Engineer: Which surface of the target does the binder cover?

Analyst: A mostly helical patch, mixing nonpolar and charged side chains, on a winged helix-turn-helix transcriptional regulator from Hyphomicrobiales. Every structure and binding outcome here is computed, not measured.

Engineer: The target is: MDEIDPNLFRSQCVLTKSRRAARSVSRHFGRLIKPHGVTPSQASLLFALYGSEAASVSELADGMAIERSALTRNLRLLEESGLVEAQIGGRGGAKAYRLSSIGQAKLMEMVPLWHKAQDALRAKIGEDQWRQMQATLALLADL

The starting nanobody, numbered sequentially along its chain, is: DVQLQASGGGSVQAGGSLRLSCVASQNISYIGDLGWYRQVPGSQRERVALIVGDVAHYAGSVEGRFTISRDNAKNSIYLQMNNLKPEDSAVYYCRAHNFLQYWGQGTQVTVSS

A model of the two together, with the target as the first chain:
Amino acid sequence: MDEIDPNLFRSQCVLTKSRRAARSVSRHFGRLIKPHGVTPSQASLLFALYGSEAASVSELADGMAIERSALTRNLRLLEESGLVEAQIGGRGGAKAYRLSSIGQAKLMEMVPLWHKAQDALRAKIGEDQWRQMQATLALLADL
Amino acid sequence: DVQLQASGGGSVQAGGSLRLSCVASQNISYIGDLGWYRQVPGSQRERVALIVGDVAHYAGSVEGRFTISRDNAKNSIYLQMNNLKPEDSAVYYCRAHNFLQYWGQGTQVTVSS
């Protein structure tokens, strides 16, 4: 029974590395969007709802790979802030969410900041790595 | 919301080729991950090919034989399938992902020995 090299864990563990990268990216975006009163997690939900009809918790959880409990908490907070609206008693009984008019206005205010955050990160990483990273992230999202 | 219409399936003999097409109802040029998936009865859908921007990835079983492409002007994605094998027989689905998932209705590909 062989021991595993601890440097293998530290240098190659995708679980640890992806969690660290996600936290770093969240701080990067968070520095720019926090003055608008939303967290990076909440902002990504607003982005997901933009330009679409109301989406159910199941559709959002499936599409964004978010645990349902975390998703429900953030949607409740966004609803309490007036940024999203629940569609209660819809067809099939499924609860669904959409951007409110206030939520849409808030999102439009954040678009230039989103561009700034995206552009800054793209410049740090470089164009070729940015394109490869986007594809790799898509693969990892569907495990 | 994005509606996807897949076409181009059919029956071919092993070694043959088919080209699948998927037309989207709206502009897909700047957002979303685009892909082709396939499913045989009783199995989960499996990813065959993915294109993000102009970067493509393929399942190992089809690499070198299949090519995914997109034509943003026509809001379309394609799957060129060459050197088809009987194990490629499945219903093929296109998918668009832009924080929500949208699926085409599927098109049957049948490869006979």
């Amino acid at each position: 029974m062989d021991e595993i090299d601890p440097n293998l864990f530290r240098s190659q563990c995708v679980l640890t590395k992806s969690r660290r990268a996600a936290r770093s990216v969240s701080r990067h975006f968070g520095r720019l969007i926090k003055p608008h009163g939303v967290t990076p997690s909440q902002a990504s939900l607003l982005f997901a709802l933009y330009g679409s009809e109301a989406a159910s918790v199941s559709e959002l959880a499936d599409g964004m790979a978010i645990e349902r409990s975390a998703l429900t908490r953030n949607l409740r907070l966004l609803e309490e802030s007036g940024l999203v609206e629940a569609q209660i008693g819809g067809r099939g009984g499924a609860k669904a969410y959409r951007l409110s008019s206030i939520g849409q206005a808030k999102l439009m205010e954040m678009v230039p900041l989103w561009h700034k955050a995206q552009d800054a990160l793209r410049a740090k990483i470089g164009e070729d790595q940015w394109r490869q990273m986007q594809a790799t992230l898509a693969l990892l999202a569907d495990l | 919301d994005v509606q996807l219409q897949a076409s181009g399936g059919g029956s071919v003999q092993a070694g043959g080729s088919l080209r699948l097409s998927c037309v989207a109802s709206q502009n897909i040029s700047y957002i979303g991950d685009l892909g082709w998936y396939r499913q045989v009865p009783g199995s989960q859908r499996e990813r065959v090919a993915l294109i993000v921007g102009d970067v493509a990835h393929y399942a190992g079983s089809v690499e070198g034989r299949f090519t995914i492409s997109r034509d943003n002007a026509k809001n379309s994605i394609y799957l060129q399938m060459n050197n088809l094998k009987p194990e490629d027989s499945a219903v093929y689905y296109c998918r668009a992902h832009n924080f929500l998932q949208y699926w085409g209705q599927g098109t049957q590909v049948t490869v006979s020995s």

Where do they meet?

Analyst: The binder's CDR2 lies along the target helix carrying R131 to L139, while CDR3 reaches target F47, A48 and the stretch from A55 to M64. Binder Y37, R47 and R95 engage target D142.

Engineer: Would a candidate with V to R at position 52 and F to L at position 99 beat the starting design?

Analyst: Probably not; it is predicted to fall far short. Binder V52 in CDR2 rests against target Q134 and A135, and F99 in CDR3 against F47, A48 and M64. With both replaced, no reliable binding arrangement emerges, so neither can be blamed individually.

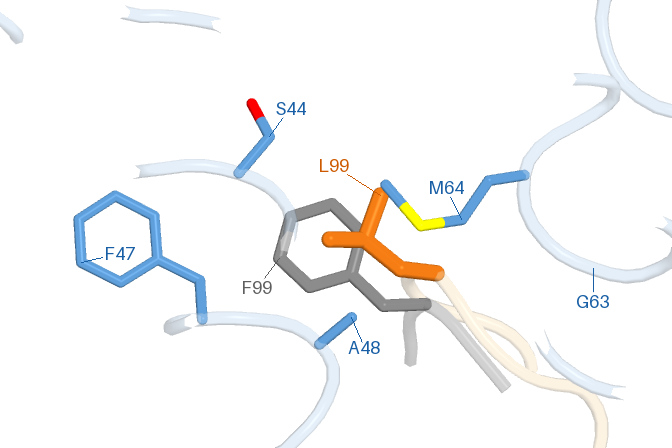
F to L at position 99 near target F47, A48 and M64, with the old side chain gray, the new one orange and target residues blue. These views use one predicted model apiece and draw its polar contacts as dashes; the text goes by what most predictions agree on, which may be fewer bonds.

Engineer: Is F to I at position 99 better, worse or a tie?

Analyst: A predicted tie, so the starting design remains the current lead. Isoleucine gives up target F47 but keeps A48 and M64, suggesting that a ring is optional here.

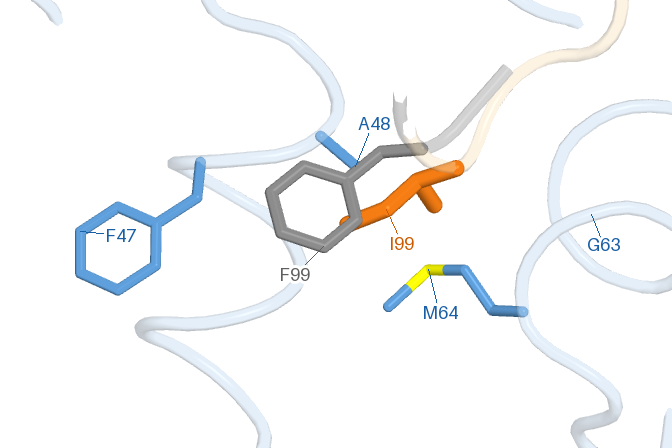
F to I at position 99, with target F47, A48 and M64.

Engineer: Would V to A at position 52 make a stronger or weaker candidate?

Analyst: Neither; it seems equivalent in the models. Alanine still touches target A135, and losing Q134 apparently costs little. Valine stays.

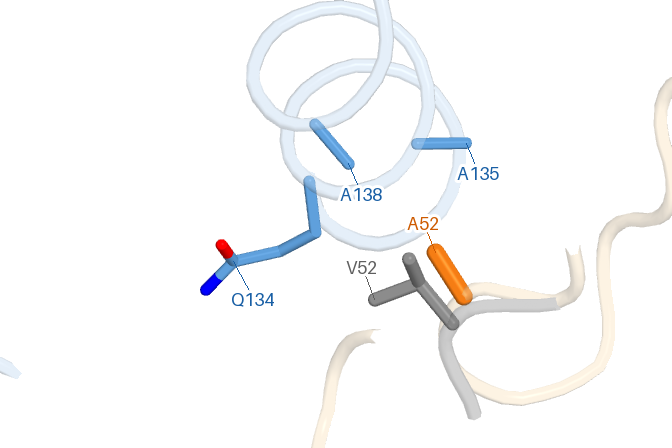
V to A at position 52, with target Q134, A135 and A138.

Engineer: Is D to Y at position 54 expected to keep, gain or lose binding?

Analyst: It is expected to lose binding. Binder D54 in CDR2 forms a salt bridge with target R131, whereas uncharged tyrosine finds no lasting partner. The missing charge pair is the likely cause.

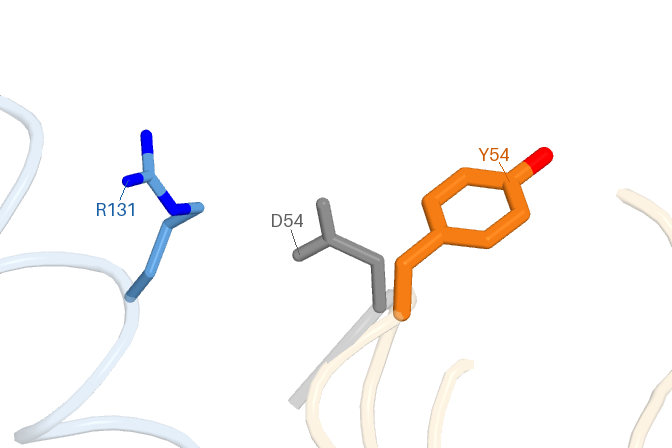
D to Y at position 54, with target R131.

Engineer: How does G to F at position 53 look?

Analyst: Promising: predicted binding improves. This CDR2 glycine has no stable contact, but phenylalanine lies against target R131 and Q134. Their long side chains plausibly offer the ring a shelf of methylene groups. This becomes the current lead.

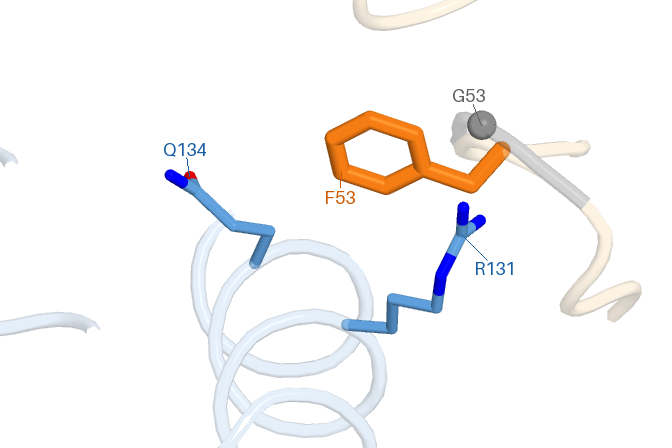
G to F at position 53, with target R131 and Q134.

Engineer: Quick check on F to I at position 99 in this new background: gain, loss or wash?

Analyst: A predicted wash. Here phenylalanine touches target F47 and A48, and isoleucine touches A48 and M64, apparently an even trade of nonpolar contacts. F99 stays.

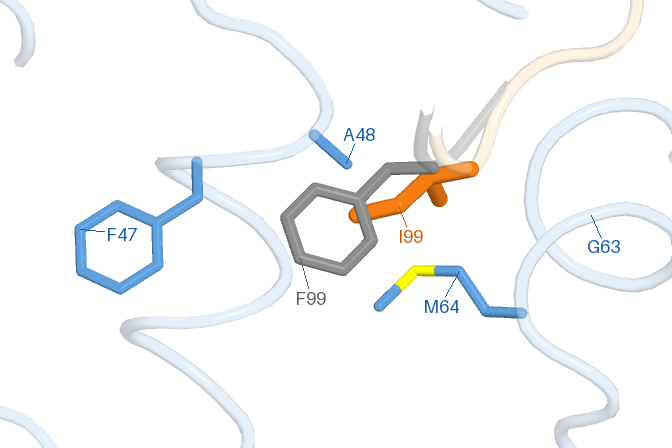
F to I at position 99, with target F47, A48 and M64.

Engineer: Would D to I at position 33 with V to G at position 52 beat the current lead?

Analyst: Probably not; the prediction is far worse. Binder D33 in CDR1 only grazes target A138, while V52 meets Q134 and A135. The candidate has no dependable modelled placement. Glycine may loosen the loop or isoleucine may fit badly, but the pairing leaves that open.

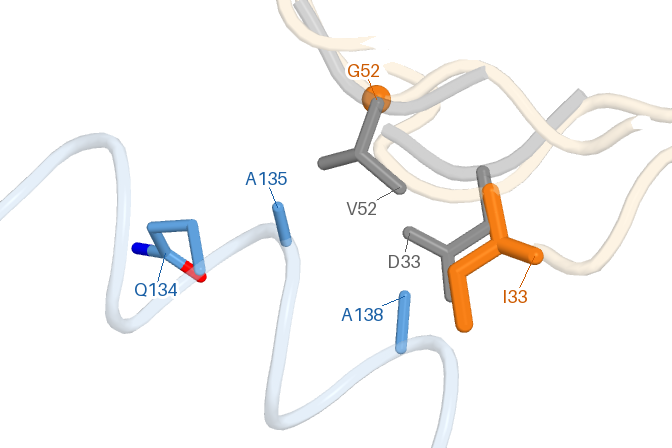
V to G at position 52 and D to I at position 33, with target Q134, A135 and A138.

Engineer: How would you rate F to S at position 53?

Analyst: Worse, by prediction. Serine only brushes target R131 and Q134, where the ring sits snugly, and binder D54 loses its salt bridge to R131. The ring may also help position that arginine.

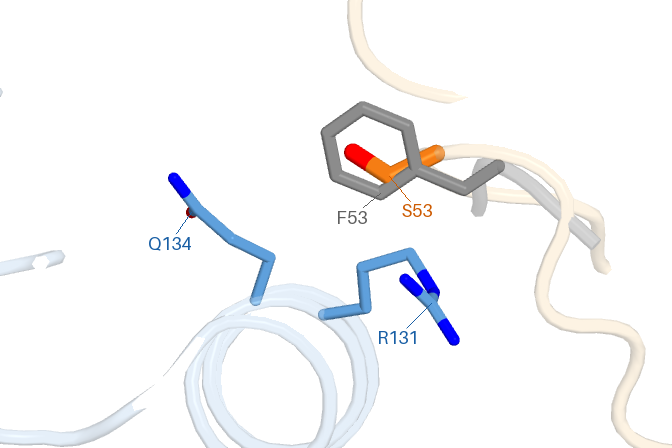
F to S at position 53, with target R131 and Q134.

Engineer: Is a candidate with L to I at position 50 stronger or weaker?

Analyst: Neither, the models suggest. Leucine in CDR2 covers target A138 and L139. Its isomer keeps only L139, which seems to be enough. L50 stays.

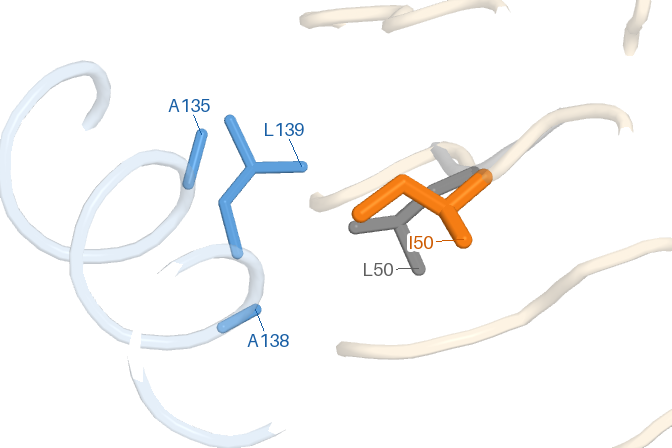
L to I at position 50, with target A135, A138 and L139.

Engineer: What is expected from F to E at position 53 with H to V at position 97?

Analyst: It is likely to lose binding. Glutamate leaves target Q134 and scarcely reaches R131, despite their opposite charges. In CDR3, valine cannot make histidine's side-chain hydrogen bond to the backbone of target G63. Either loss could contribute.

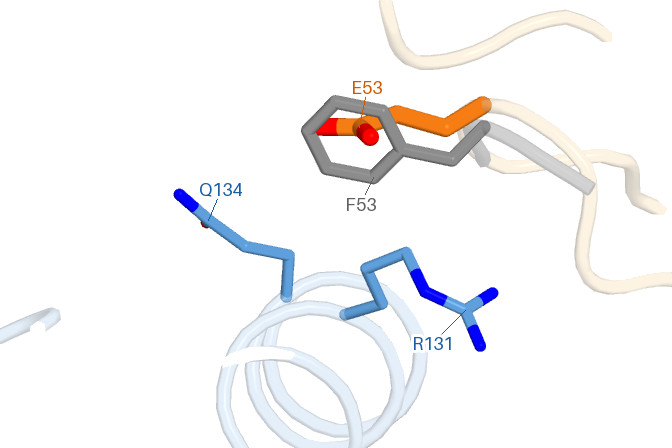
F to E at position 53, with target R131 and Q134.

Engineer: How does F to Y at position 99 look?

Analyst: Unremarkable, with predicted binding about unchanged. Tyrosine keeps target F47 and A48 and adds M64, without evident benefit. The current lead stands.

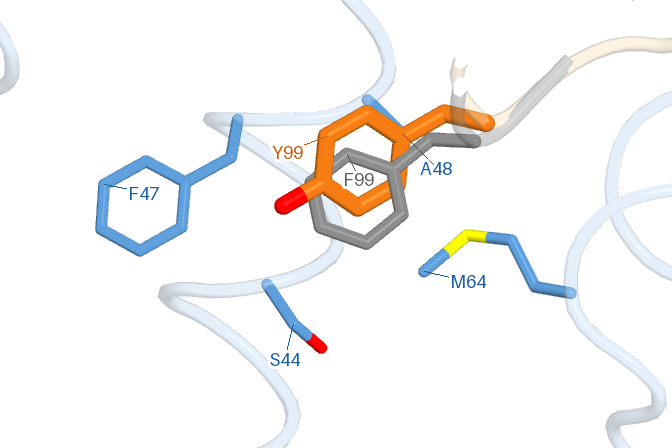
F to Y at position 99, with target F47, A48 and M64.

Engineer: D to Y at position 33: gain, loss or wash?

Analyst: A predicted loss. Tyrosine presses against target A138, which aspartate only skims, and binder Q101 gains a hydrogen bond to target D62. Those added contacts don't explain the decline.

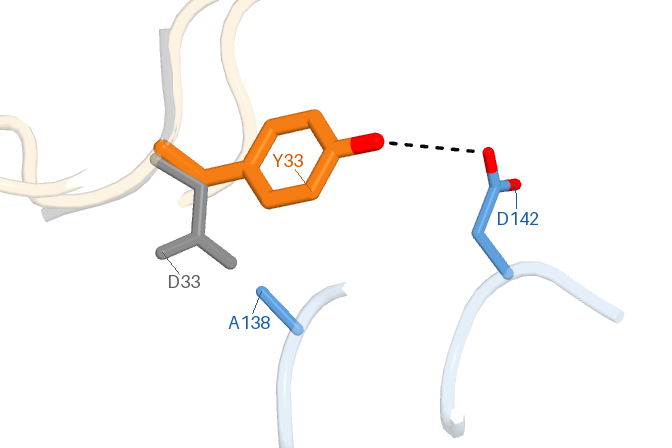
D to Y at position 33, with target A138 and D142.

Engineer: Would V to I at position 55 with H to N at position 57 outdo the current lead?

Analyst: Most likely, yes, in the models. In CDR2, the longer isoleucine adds target R131 to valine's contacts with Q132 and A135, while asparagine touches L139 as histidine does. Binder Y37 also settles against target D142. Fuller coverage of the helix may help, though neither replacement can claim sole credit. Both carry forward.

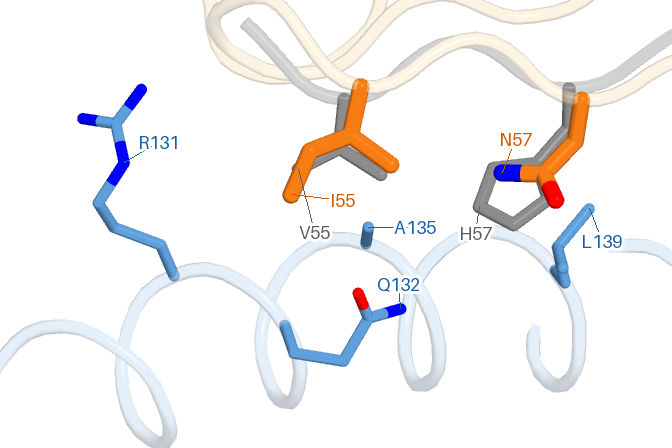
V to I at position 55 and H to N at position 57, with target R131, Q132, A135 and L139.

Engineer: Better, worse or a tie for H to W at position 97?

Analyst: Better, as predicted binding goes. Tryptophan also has a ring NH and preserves the hydrogen bond to the backbone of target G63. Binder D33 now nestles against target A138 and binder F99 reaches M64, while binder L100 leaves target A55. The larger ring may reseat the loops favorably. This is now the current lead.

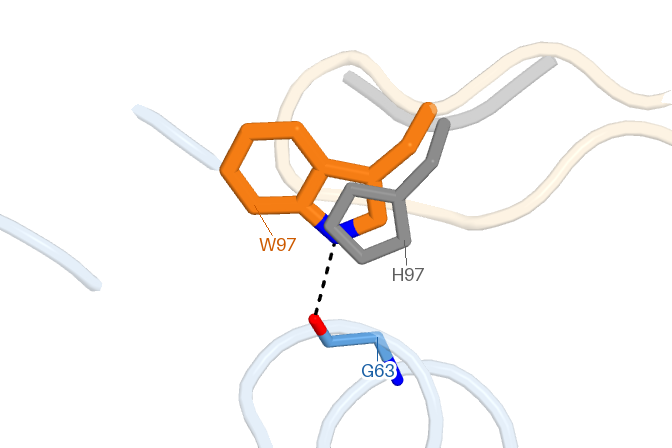
H to W at position 97, with target G63.

Engineer: Do F to D at position 53 and D to K at position 54 make a stronger or weaker candidate?

Analyst: Weaker, the prediction says. Binder D53 takes over the salt bridge to target R131, but the ring's contacts vanish. K54 holds nothing steadily and shares the arginine's charge, and binder D33 slips off target A138. Moving the acid apparently cannot compensate for all that.

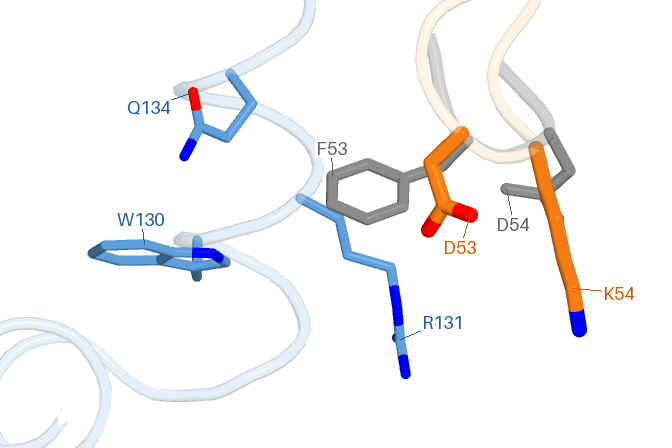
F to D at position 53 and D to K at position 54, with target W130, R131 and Q134.

Engineer: Should N to Y at position 57 keep, gain or lose binding?

Analyst: It is expected to keep it. Tyrosine retains target L139, adds A135 and hydrogen-bonds to Q132. Meanwhile binder R47 swaps its salt bridge with target D142 for a hydrogen bond to the L139 backbone, perhaps cancelling the benefit. N57 stays.

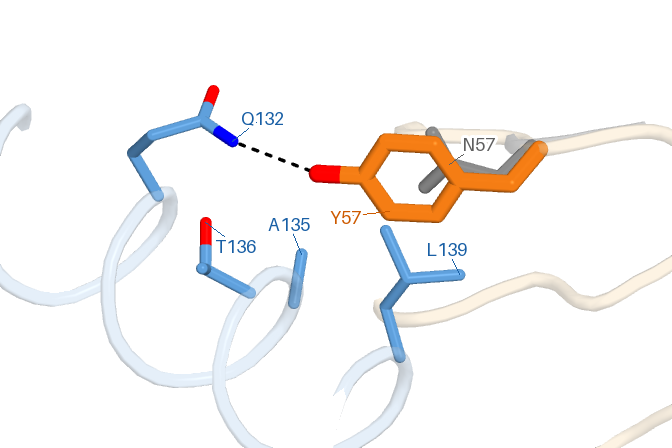
N to Y at position 57, with target Q132, A135 and L139.

Engineer: How does L to D at position 50 look?

Analyst: Very poor; predicted binding deteriorates sharply. Aspartate loses target L139 and hardly meets A138. Binder D33 also leaves A138, and binder R47 loses its hydrogen bond to the backbone of target D142. A charge is probably costly against this nonpolar spot, which accepts leucine or isoleucine.

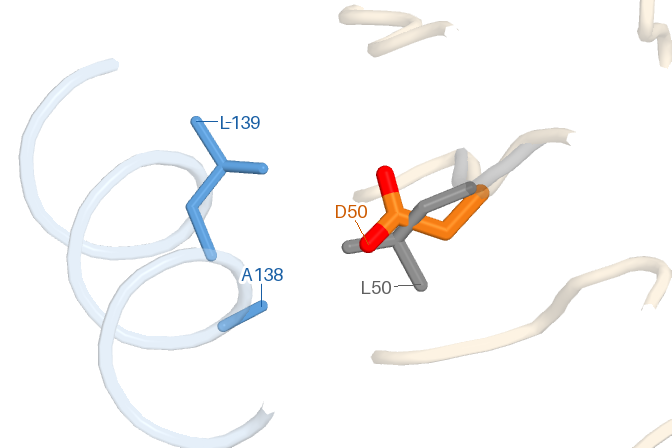
L to D at position 50, with target A138 and L139.

Engineer: And F to Y at position 53: gain, loss or wash?

Analyst: A computed wash. Tyrosine keeps the ring against target R131 and Q134 and adds a hydrogen bond to W130. The ring seems to be what counts, and F53 stays.

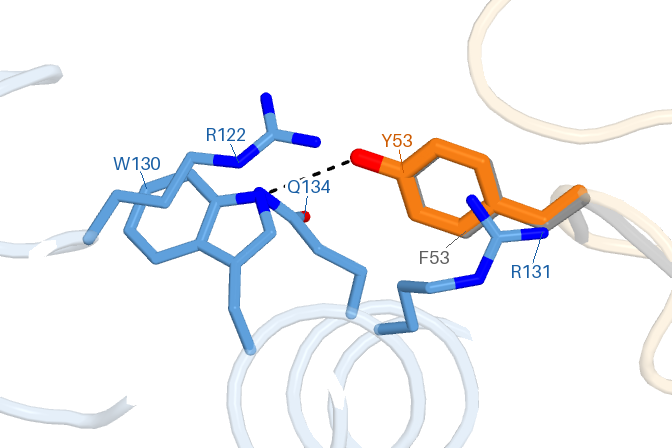
F to Y at position 53, with target W130, R131 and Q134.

Engineer: Which design comes out best overall?

Analyst: The one combining G to F at position 53, V to I at position 55, H to N at position 57 and H to W at position 97. It is predicted to bind far better than the start, with a confidently modelled interface.

Its sequence is: DVQLQASGGGSVQAGGSLRLSCVASQNISYIGDLGWYRQVPGSQRERVALIVFDIANYAGSVEGRFTISRDNAKNSIYLQMNNLKPEDSAVYYCRAWNFLQYWGQGTQVTVSS

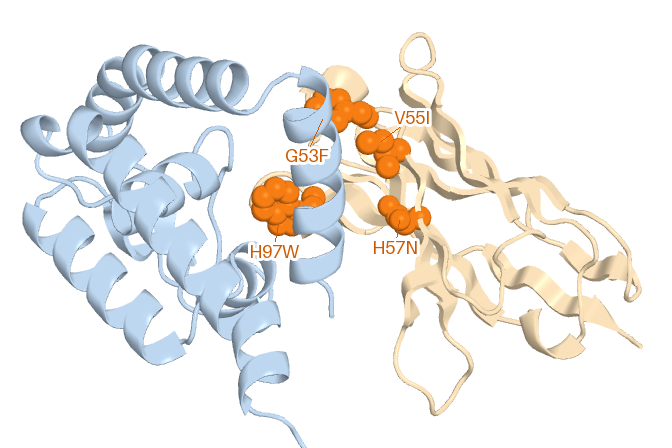
The whole final complex, with the target pale blue, the binder pale orange and side chains that differ from the start as orange spheres.

Engineer: So what does this target want from a binder?

Analyst: Along the helix from target R131 to L139, the predictions favor an aliphatic side chain at binder position 50, a small nonpolar one at 52, an aromatic ring at 53 and aspartate at 54 to pair with R131. I55 and N57 are favored as a pair, with tyrosine tolerated at 57.

In CDR3, they favor tryptophan at 97, bonded to the backbone of target G63, and accept phenylalanine, tyrosine or isoleucine at 99 beside target A48. Binder Y37 and R47 hold target D142, and binder L100 and Q101 meet target L60 and D62, though none of these is varied.

They argue against aspartate at 50, serine at 53, and tyrosine at 33 or 54. Acids at 53 and arginine or glycine at 52 are suspect, but appear only alongside other replacements. Extra contacts alone do not guarantee better predicted binding.